Designing an antibody Fv against a heme-binding protein from Chloroflexota

Target (residues written without a prefix): MSITLSEAQRIMDAAIAKAENLNIKITVSVVDNGGRTIAVNRMDGAIWASTYGSLGKAVGASAFGRPSGVMQARANEPTPSGVAQASGGHMILGQGAVPIIRDGNIEGACGVGGGTSEQDEECATAGVATI

Starting Fv (heavy chain H:, light chain L:, each numbered sequentially): VH: QVKLVQSGAEVKKPGASVKVSCKASGYTFAQYYMAWVRQAPGQGLEWIGEIYPFDGETNYAQKFQGRATMTADTSTSTVYMELSSLRSEDTAVYYCARAYSYGWHYDVWGQGTTVTVSS VL: DIQMTQSPSSLSASVGDRVTITCQASQDIDKRLNWYQQKPGKAPKLLIYYASKLQSGVPSRFSGSGSGTDYTFTISSLQPEDIATYYCQQSYSLPSTFGGGTKVEIK

A model of the two together, with the target as the first chain:
């Protein structure tokens, strides 16, 4: 199954709360189990490039079923790079997104942009922990 | 509270195998890589490998390729590490550790399992 | 594999002294460098991650810095409870590798 809009709102609220604790401005994106956008929230003052960064990373985490930072760490491997290219620009292989795994299924992913790569992943992780 | 609890000490003869368990609680088990790290008496830390419990993907250090086997049971939130063809040099404390992020840092460690290999 | 050269292998200092430990990676690891404390008979404990970020609950006398291949761990004022062995770890590429450790003792 895929996560609901209500669950996506809880994820985004917690990710933004984490960003506030870190004193950073982020965009958080939640996608379904097919990598399709459910919701995107950009904090006031977050750079607008983070809208694309958060969404593309969420697509990557949903597609590979693991943190998008894993794909970044495998940058020398032809298949992850080739899949991102074949997606037509919809996937970003960079740290900052985590999958939503429930009952043995990938139900979506949460991606964050606007902080450092590590901060982005911290915010996404804090969000997903609420469901 | 995130917690990793490992199985008890083992004494083995050369040539045998050992299987150490690591039971996780307090977090979504399938979403985090789990690593195994060992420490021989008086020595430093040595990375053995890691497993992604969701799909069972593993990565092993070359030294352990073919001898180490890691598995995960998501129904019990437990990771297993089996080391075969044991030698006296495999005498060590074996730790499981949760990666906060893939390849990033290990924020939670098990208490360790002492494996002694002696004839 | 990325080799981590940690120095010194041991040191002795007085309570209140500033203690500095270094790690050098065999290639650029882009701040993917973590520091652990290990007391005898205990599992390692994460102190610093991403070169300079303090793990939750770790006293502020511990700090880290560095970039590229060269990293430094500092205890600003050594306390008796800081007697331990300290390890650096690169998390840039697989296999993850650790420095050889630095045993810290009180004079």
């Amino acid at each position: 199954m895929s996560i609901t809009l209500s669950e996506a709102q809880r994820i985004m609220d917690a990710a933004i709360a984490k960003a506030e604790n870190l004193n950073i401005k982020i965009t958080v994106s939640v996608v379904d189990n097919g990598g399709r956008t459910i919701a995107v929230n950009r904090m006031d003052g977050a750079i607008w490039a983070s809208t694309y960064g958060s969404l593309g990373k969420a697509v990557g985490a949903s597609a590979f079923g693991r943190p998008s930072g894993v794909m970044q760490a495998r940058a020398n491997e032809p298949t992850p790079s080739g899949v991102a290219q074949a997606s037509g620009g919809h996937m970003i292989l960079g740290q900052g997104a985590v999958p939503i795994i429930r009952d043995g299924n990938i139900e979506g992913a949460c991606g964050v942009g606007g902080g450092t790569s590590e901060q982005d992943e911290e915010c996404a992780t804090a969000g997903v922990a609420t469901i | 509270q995130v917690k990793l609890v490992q199985s008890g000490a083992e004494v083995k003869k050369p040539g045998a195998s050992v299987k150490v368990s690591c039971k996780a609680s307090g977090y979504t088990f399938a979403q985090y890589y789990m690593a195994w790290v060992r420490q021989a008496p008086g020595q430093g830390l040595e990375w053995i490998g890691e497993i992604y419990p969701f799909d069972g993907e593993t990565n092993y250090a070359q030294k352990f390729q073919g001898r180490a086997t890691m598995t995960a049971d998501t129904s019990t939130s437990t990771v297993y590490m089996e080391l075969s063809s044991l030698r006296s040099e495999d005498t060590a404390v074996y730790y499981c550790a949760r990666a906060y992020s893939y390849g990033w840092h290990y924020d939670v460690w098990g208490q360790g399992t002492t494996v002694t290999v002696s004839s | 594999d990325i080799q981590m050269t940690q120095s010194p292998s041991s040191l002795s200092a007085s309570v209140g002294d500033r203690v500095t430990i270094t790690c050098q990676a065999s290639q650029d690891i882009d701040k993917r460098l973590n520091w652990y404390q290990q007391k005898p008979g205990k599992a390692p404990k994460l102190l610093i991650y991403y070169a300079s970020k303090l793990q939750s609950g770790v006293p502020s006398r511990f700090s880290g810095s560095g970039s590229g291949t060269d990293y430094t761990f500092t205890i600003s004022s050594l306390q008796p409870e800081d007697i331990a062995t300290y390890y650096c770890q690169q998390s840039y590429s697989l296999p993850s590798t650790f420095g050889g450790g630095t045993k810290v003792e009180i004079k």

All structures and effects on binding here are computed predictions, not measurements.

1. H:Y32->T replaces a tyrosine that grazes target T125, and H:Y102->R replaces one with no consistent contact. Is the variant predicted to gain or lose affinity against the starting design, the first baseline? Prediction: It loses affinity, so the baseline stands. The complex cannot be modelled reliably, and neither change can be blamed alone.

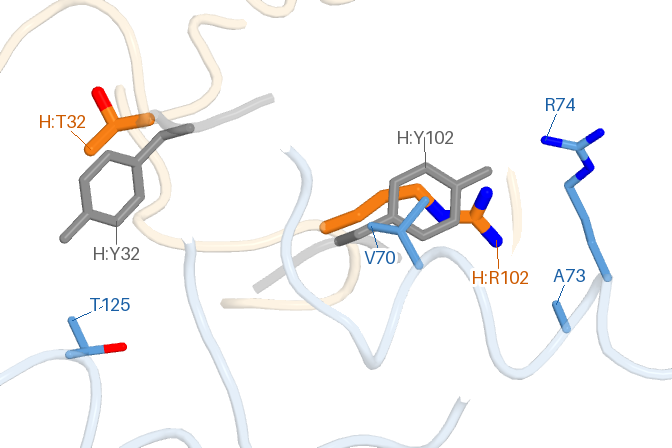
H:Y32->T and H:Y102->R with target V70, A73, R74 and T125, showing old side chains in gray, new ones in orange and target residues in blue. Throughout, dashed lines are the polar contacts of just the one model drawn; some don't hold up in repeat predictions, and the text doesn't count them.

2. H:Q31->V alters a light contact with target P99, I100, I101 and V128, while H:Y33->W enlarges a ring resting on V70. Is the variant modelled as a tighter or looser binder than the baseline? Prediction: Looser, and both changes are dropped. Its placement is uncertain. Tryptophan may crowd V70, but the valine could also be responsible.

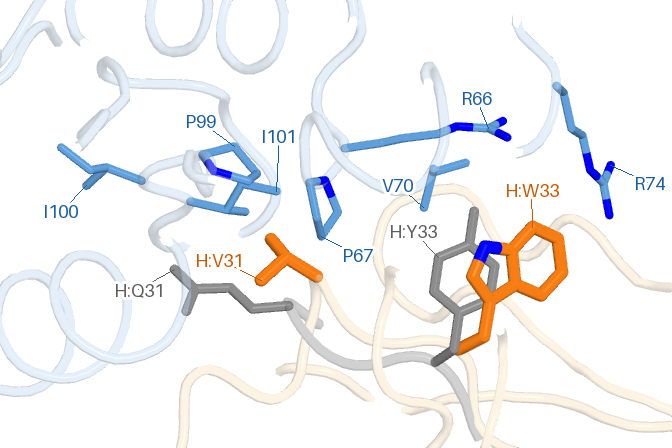
H:Q31->V and H:Y33->W with target V70, P99, I100 and I101.

3. H:Y33->K replaces the ring on target V70, and L:K53->S shortens a lysine that brushes T116 and E118. Are they expected to make a better binder? Prediction: No, a worse one, and the baseline stays. No dependable binding geometry emerges. A charged lysine is plausibly a poor partner for valine, though its effect is not isolated.

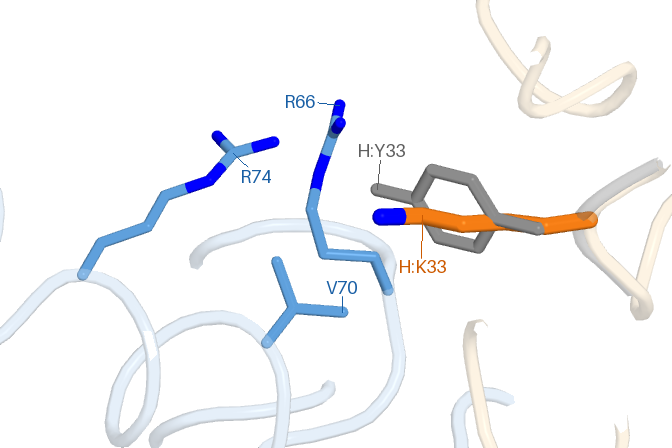
H:Y33->K, overlaid on the baseline pose, with target R66, V70 and R74.

4. H:Y100->W enlarges a residue that just reaches target E122, and H:H105->R replaces one with no stable contact. Do they weaken or strengthen the modelled association? Prediction: They strengthen it, and both enter the baseline. H:W100 lies against E122 and T125, and H:R105 forms a salt bridge with E118, which loses its packing with L:Y49. A broader ring and a positive charge both seem suited to this acidic helix, but their contributions cannot be separated.

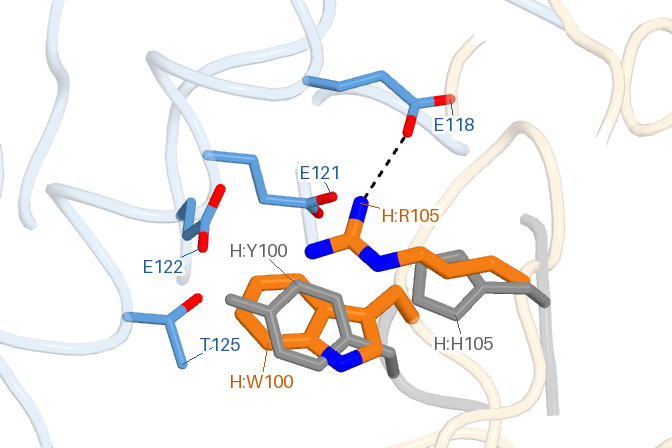
H:Y100->W and H:H105->R with target E118, E121, E122 and T125.

5. H:Y52->K replaces a tyrosine that covers target G65, R66 and P67 and hydrogen-bonds to the G65 backbone. H:D55->Y replaces a salt-bridge partner of R66. Does the pair compromise predicted binding? Prediction: Yes, severely, and it is discarded. The new contacts are uncertain, but removing an acid and adding a positive charge beside R66 probably spoils the charge match.

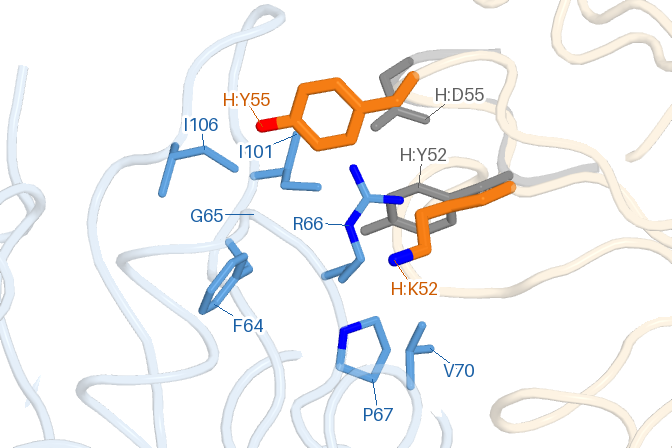
H:Y52->K and H:D55->Y, overlaid on the baseline pose, with target G65, R66 and P67.

6. H:F54->L replaces a ring lying on target I101 and I106, and H:E57->Y replaces an acid paired with R66 and R74. Does the variant gain or lose computed affinity? Prediction: It loses a great deal, leaving the baseline in place. The Fv has no reliable position on the target. Lost charge pairing, reduced hydrophobic coverage or both could be the cause.

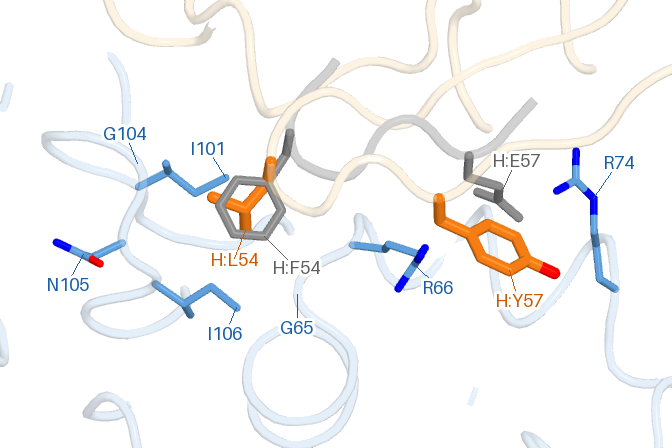
H:F54->L and H:E57->Y with target R66, R74, I101 and I106.

7. H:G103->S adds a side chain where glycine skims target E118, and L:S96->I alters a residue with no lasting target contact. Is tighter or looser binding expected? Prediction: Tighter, and both changes are kept. Neither residue gains contacts. Elsewhere, H:A30 settles against I101, H:Q31 against P99 and H:F54 against G104, while H:S101 leaves P67. Local contacts do not explain the gain, which may come from shifted loops.

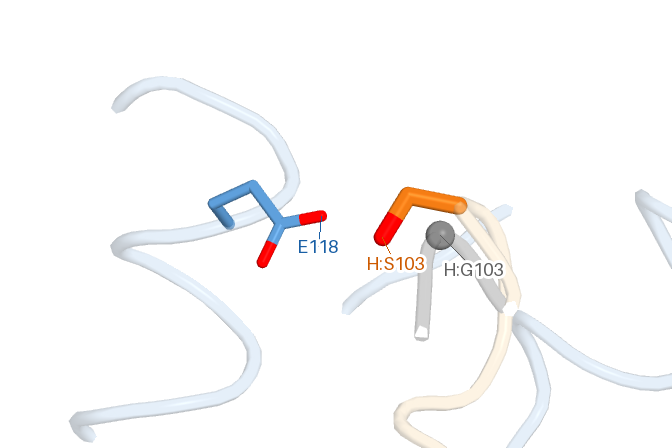
H:G103->S with target E118.

8. H:Y32->L replaces the ring grazing target T125. H:S101->M replaces a serine that sits against G69 and V70 and hydrogen-bonds to E121. Is the result predicted to be a better binder? Prediction: No, a much worse one, so neither is kept. No trustworthy structure results. Methionine cannot reproduce the hydroxyl's bond and may be too large, though losing the H:Y32 ring could matter too.

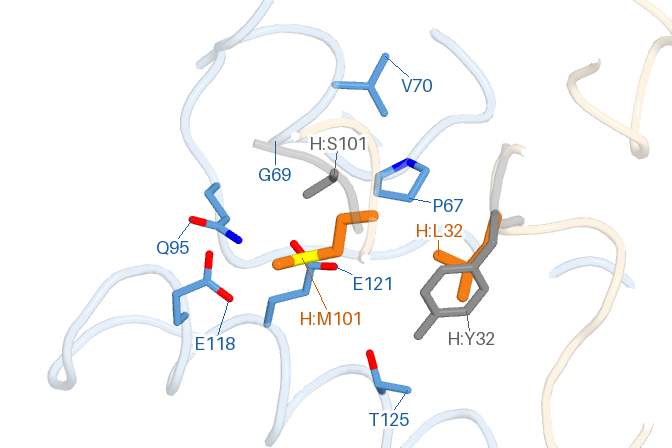
H:Y32->L and H:S101->M, overlaid on the baseline pose, with target G69, V70, E121 and T125.

9. H:Q31->Y puts a ring where glutamine rests on target P99. Does it weaken or strengthen the computed association? Prediction: It weakens it greatly, and the baseline holds. The bound arrangement is uncertain, but a bulky, rigid ring may not fit where a flexible chain does.

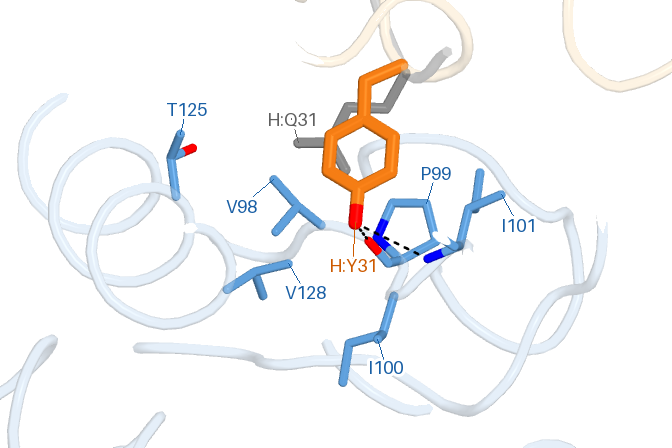
H:Q31->Y with target V98, P99, T125 and V128.

10. H:Y32->W enlarges the ring that only brushes target T125. Does this compromise modelled binding? Prediction: It does not; it strengthens it greatly and sets a new baseline. H:W32 presses against T125. H:Q31 gains a hydrogen bond to the P99 backbone, H:W100 gains packing with E122 and H:W104 with A73, while H:A30 leaves I101. The indole probably helps seat the surrounding loops.

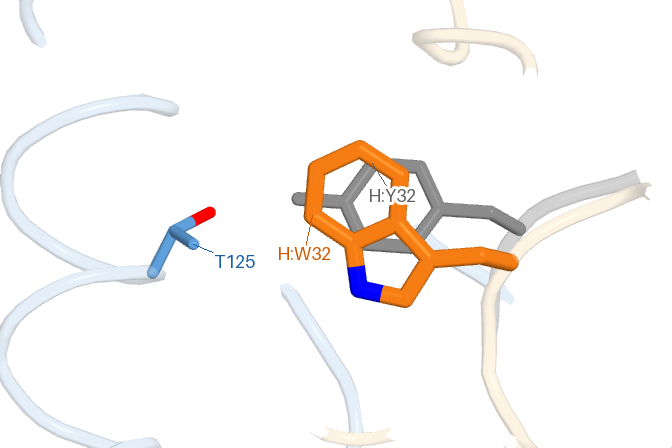
H:Y32->W with target T125.

11. H:N59->L makes a residue at the edge of target R74 nonpolar. Is the variant expected to gain or lose affinity? Prediction: It loses heavily and is set aside. The leucine makes no steady contact. The H:E50 salt bridge to R74, the H:Y33 hydrogen bond to R66 and H:Q31 packing with P99 disappear, while H:E57 pairs with R74 and L:R32 bonds to Q95 and E118. The asparagine may help organize the polar network around the target arginines.

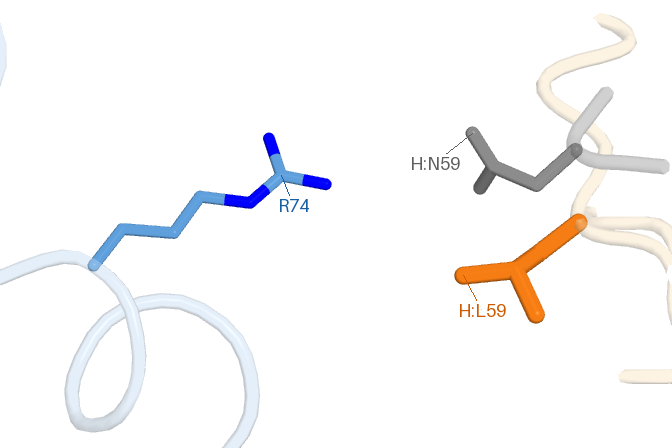
H:N59->L with target R74.

12. H:Q31->M replaces the glutamine that lies against target P99 and hydrogen-bonds to its backbone. Is predicted binding tighter or looser than the baseline's? Prediction: Looser, so the baseline is unchanged. H:M31 contacts V98 and P99 without the hydrogen bond. H:A30 regains I101, but H:W32 loses its packing with T125 and L:R32 with A73. These losses apparently outweigh the added nonpolar contact.

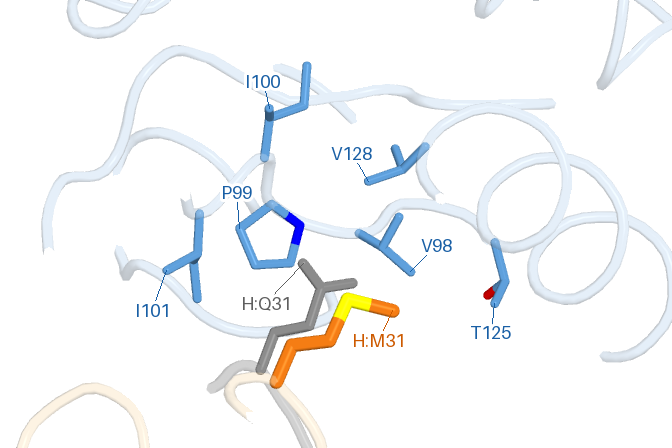
H:Q31->M with target V98, P99, T125 and V128.

13. H:E57->I swaps a salt-bridge partner of target R66 for a branched hydrocarbon. Does it make a better binder in the model? Prediction: No, a worse one, and glutamate stays. H:I57 scarcely reaches R66. H:Q31 loses its bond to P99, and packing is lost between H:W32 and T125 and between H:W100 and E121, although H:A30 meets I101 and H:W100 bonds to E118. The missing salt bridge is a likely cause.

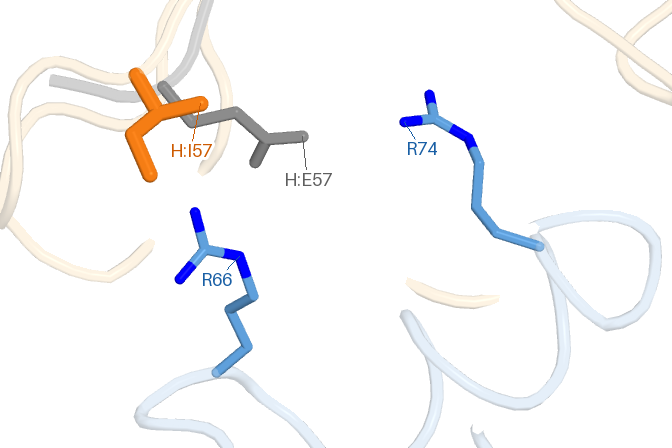
H:E57->I with target R66 and R74.

14. H:E57->D shortens the acid paired with target R66. H:S101->T adds a methyl to the serine that lies against P67, G69 and V70 and bonds to E121. Do they weaken or strengthen the predicted association? Prediction: They weaken it sharply, and both are dropped. The Fv cannot be placed with confidence. Charge and hydroxyl both survive, suggesting that reach or shape matters at one or both sites.

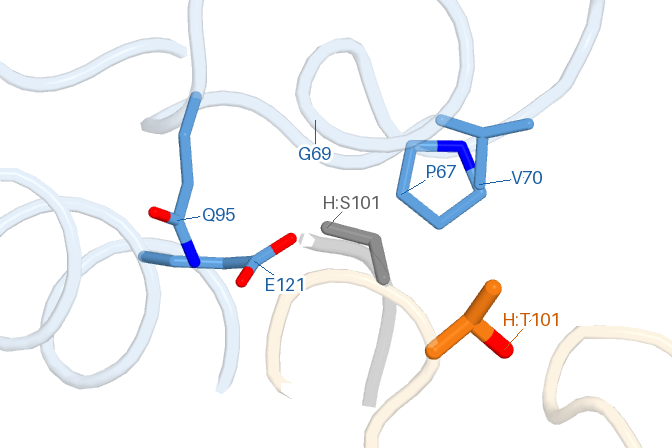
H:S101->T with target P67, G69, V70 and E121.

15. H:Q31->M replaces the glutamine bonded to the target P99 backbone, and H:W32->F shrinks the ring on T125. Is the pair expected to compromise binding? Prediction: No, it strengthens binding and joins the baseline. H:M31 spans V98, P99, T125 and V128, H:F32 keeps the T125 contact, and H:A30 returns to I101. Methionine was unfavorable beside tryptophan in trial 12, so the smaller ring may give it room to settle. Phenylalanine is untested alone.

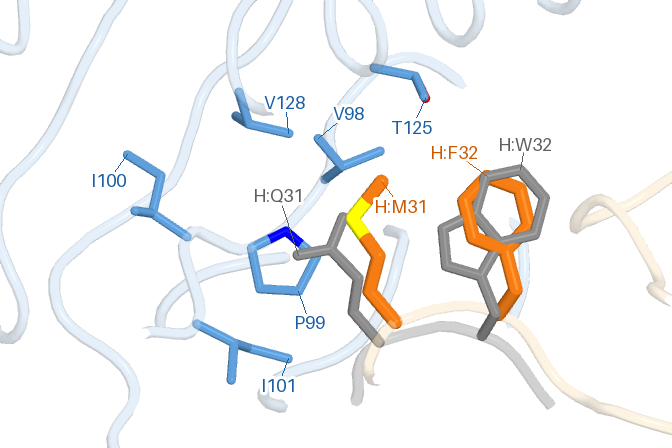
H:Q31->M and H:W32->F with target V98, P99, T125 and V128.

16. H:A30->I enlarges an alanine resting on target I101. Does the variant gain or lose predicted affinity? Prediction: It loses by a wide margin, and alanine stays. H:I30 still meets I101, but H:M31 loses its packing with T125 and H:F54 with N105. The added bulk probably displaces these neighbors.

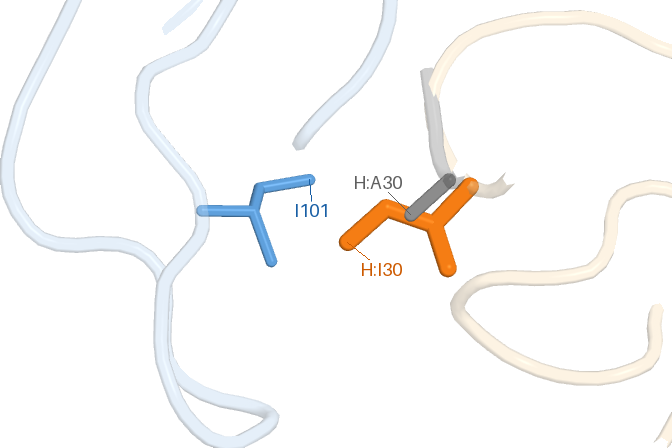
H:A30->I with target I101.

The best design is that of trial 15, with a confidently modelled interface and far better predicted binding than the start. It carries H:Q31->M, H:Y32->F, H:Y100->W, H:G103->S, H:H105->R and L:S96->I.

Final Fv: VH: QVKLVQSGAEVKKPGASVKVSCKASGYTFAMFYMAWVRQAPGQGLEWIGEIYPFDGETNYAQKFQGRATMTADTSTSTVYMELSSLRSEDTAVYYCARAWSYSWRYDVWGQGTTVTVSS VL: DIQMTQSPSSLSASVGDRVTITCQASQDIDKRLNWYQQKPGKAPKLLIYYASKLQSGVPSRFSGSGSGTDYTFTISSLQPEDIATYYCQQSYSLPITFGGGTKVEIK

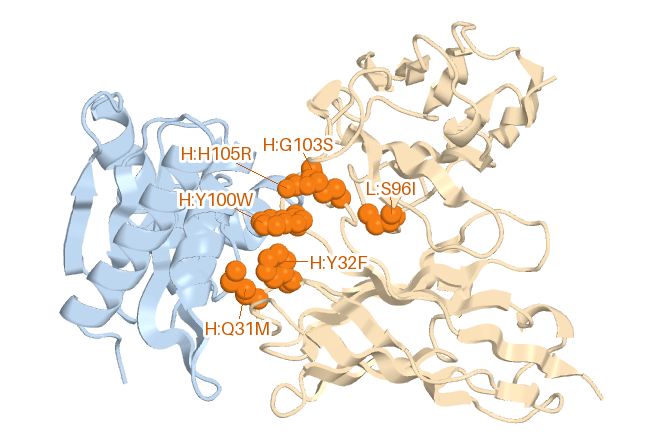
The whole final complex, with the target in pale blue, the binder in pale orange and side chains that differ from the start as orange spheres.

Around target R66 and R74, the predictions favor acids and polar groups. H:D55 and H:E57 pair with R66, H:E50 pairs with R74, and H:N59 seems to support them. H:Y33 and H:Y52 add hydrogen bonds while covering V70 and G65 to P67.

Along the acidic helix, they favor a broad ring at H:W100, a small hydroxyl at H:S101 for E121, and positive charges, with H:R105 finally pairing with E122 and L:K53 with E118. Nearby, the rings of H:Y102 and H:W104 cover the surface around A73. Much of this rests on paired changes or on contacts alone.

On the largely nonpolar surface of V98, P99, I101, I106, T125 and V128, they favor a small H:A30, a flexible H:M31 together with an aromatic H:F32, and the ring of H:F54. They disfavor branched bulk at H:30, tyrosine at H:31, methionine there beside H:W32, and hydrophobic replacements for H:E57 or H:N59.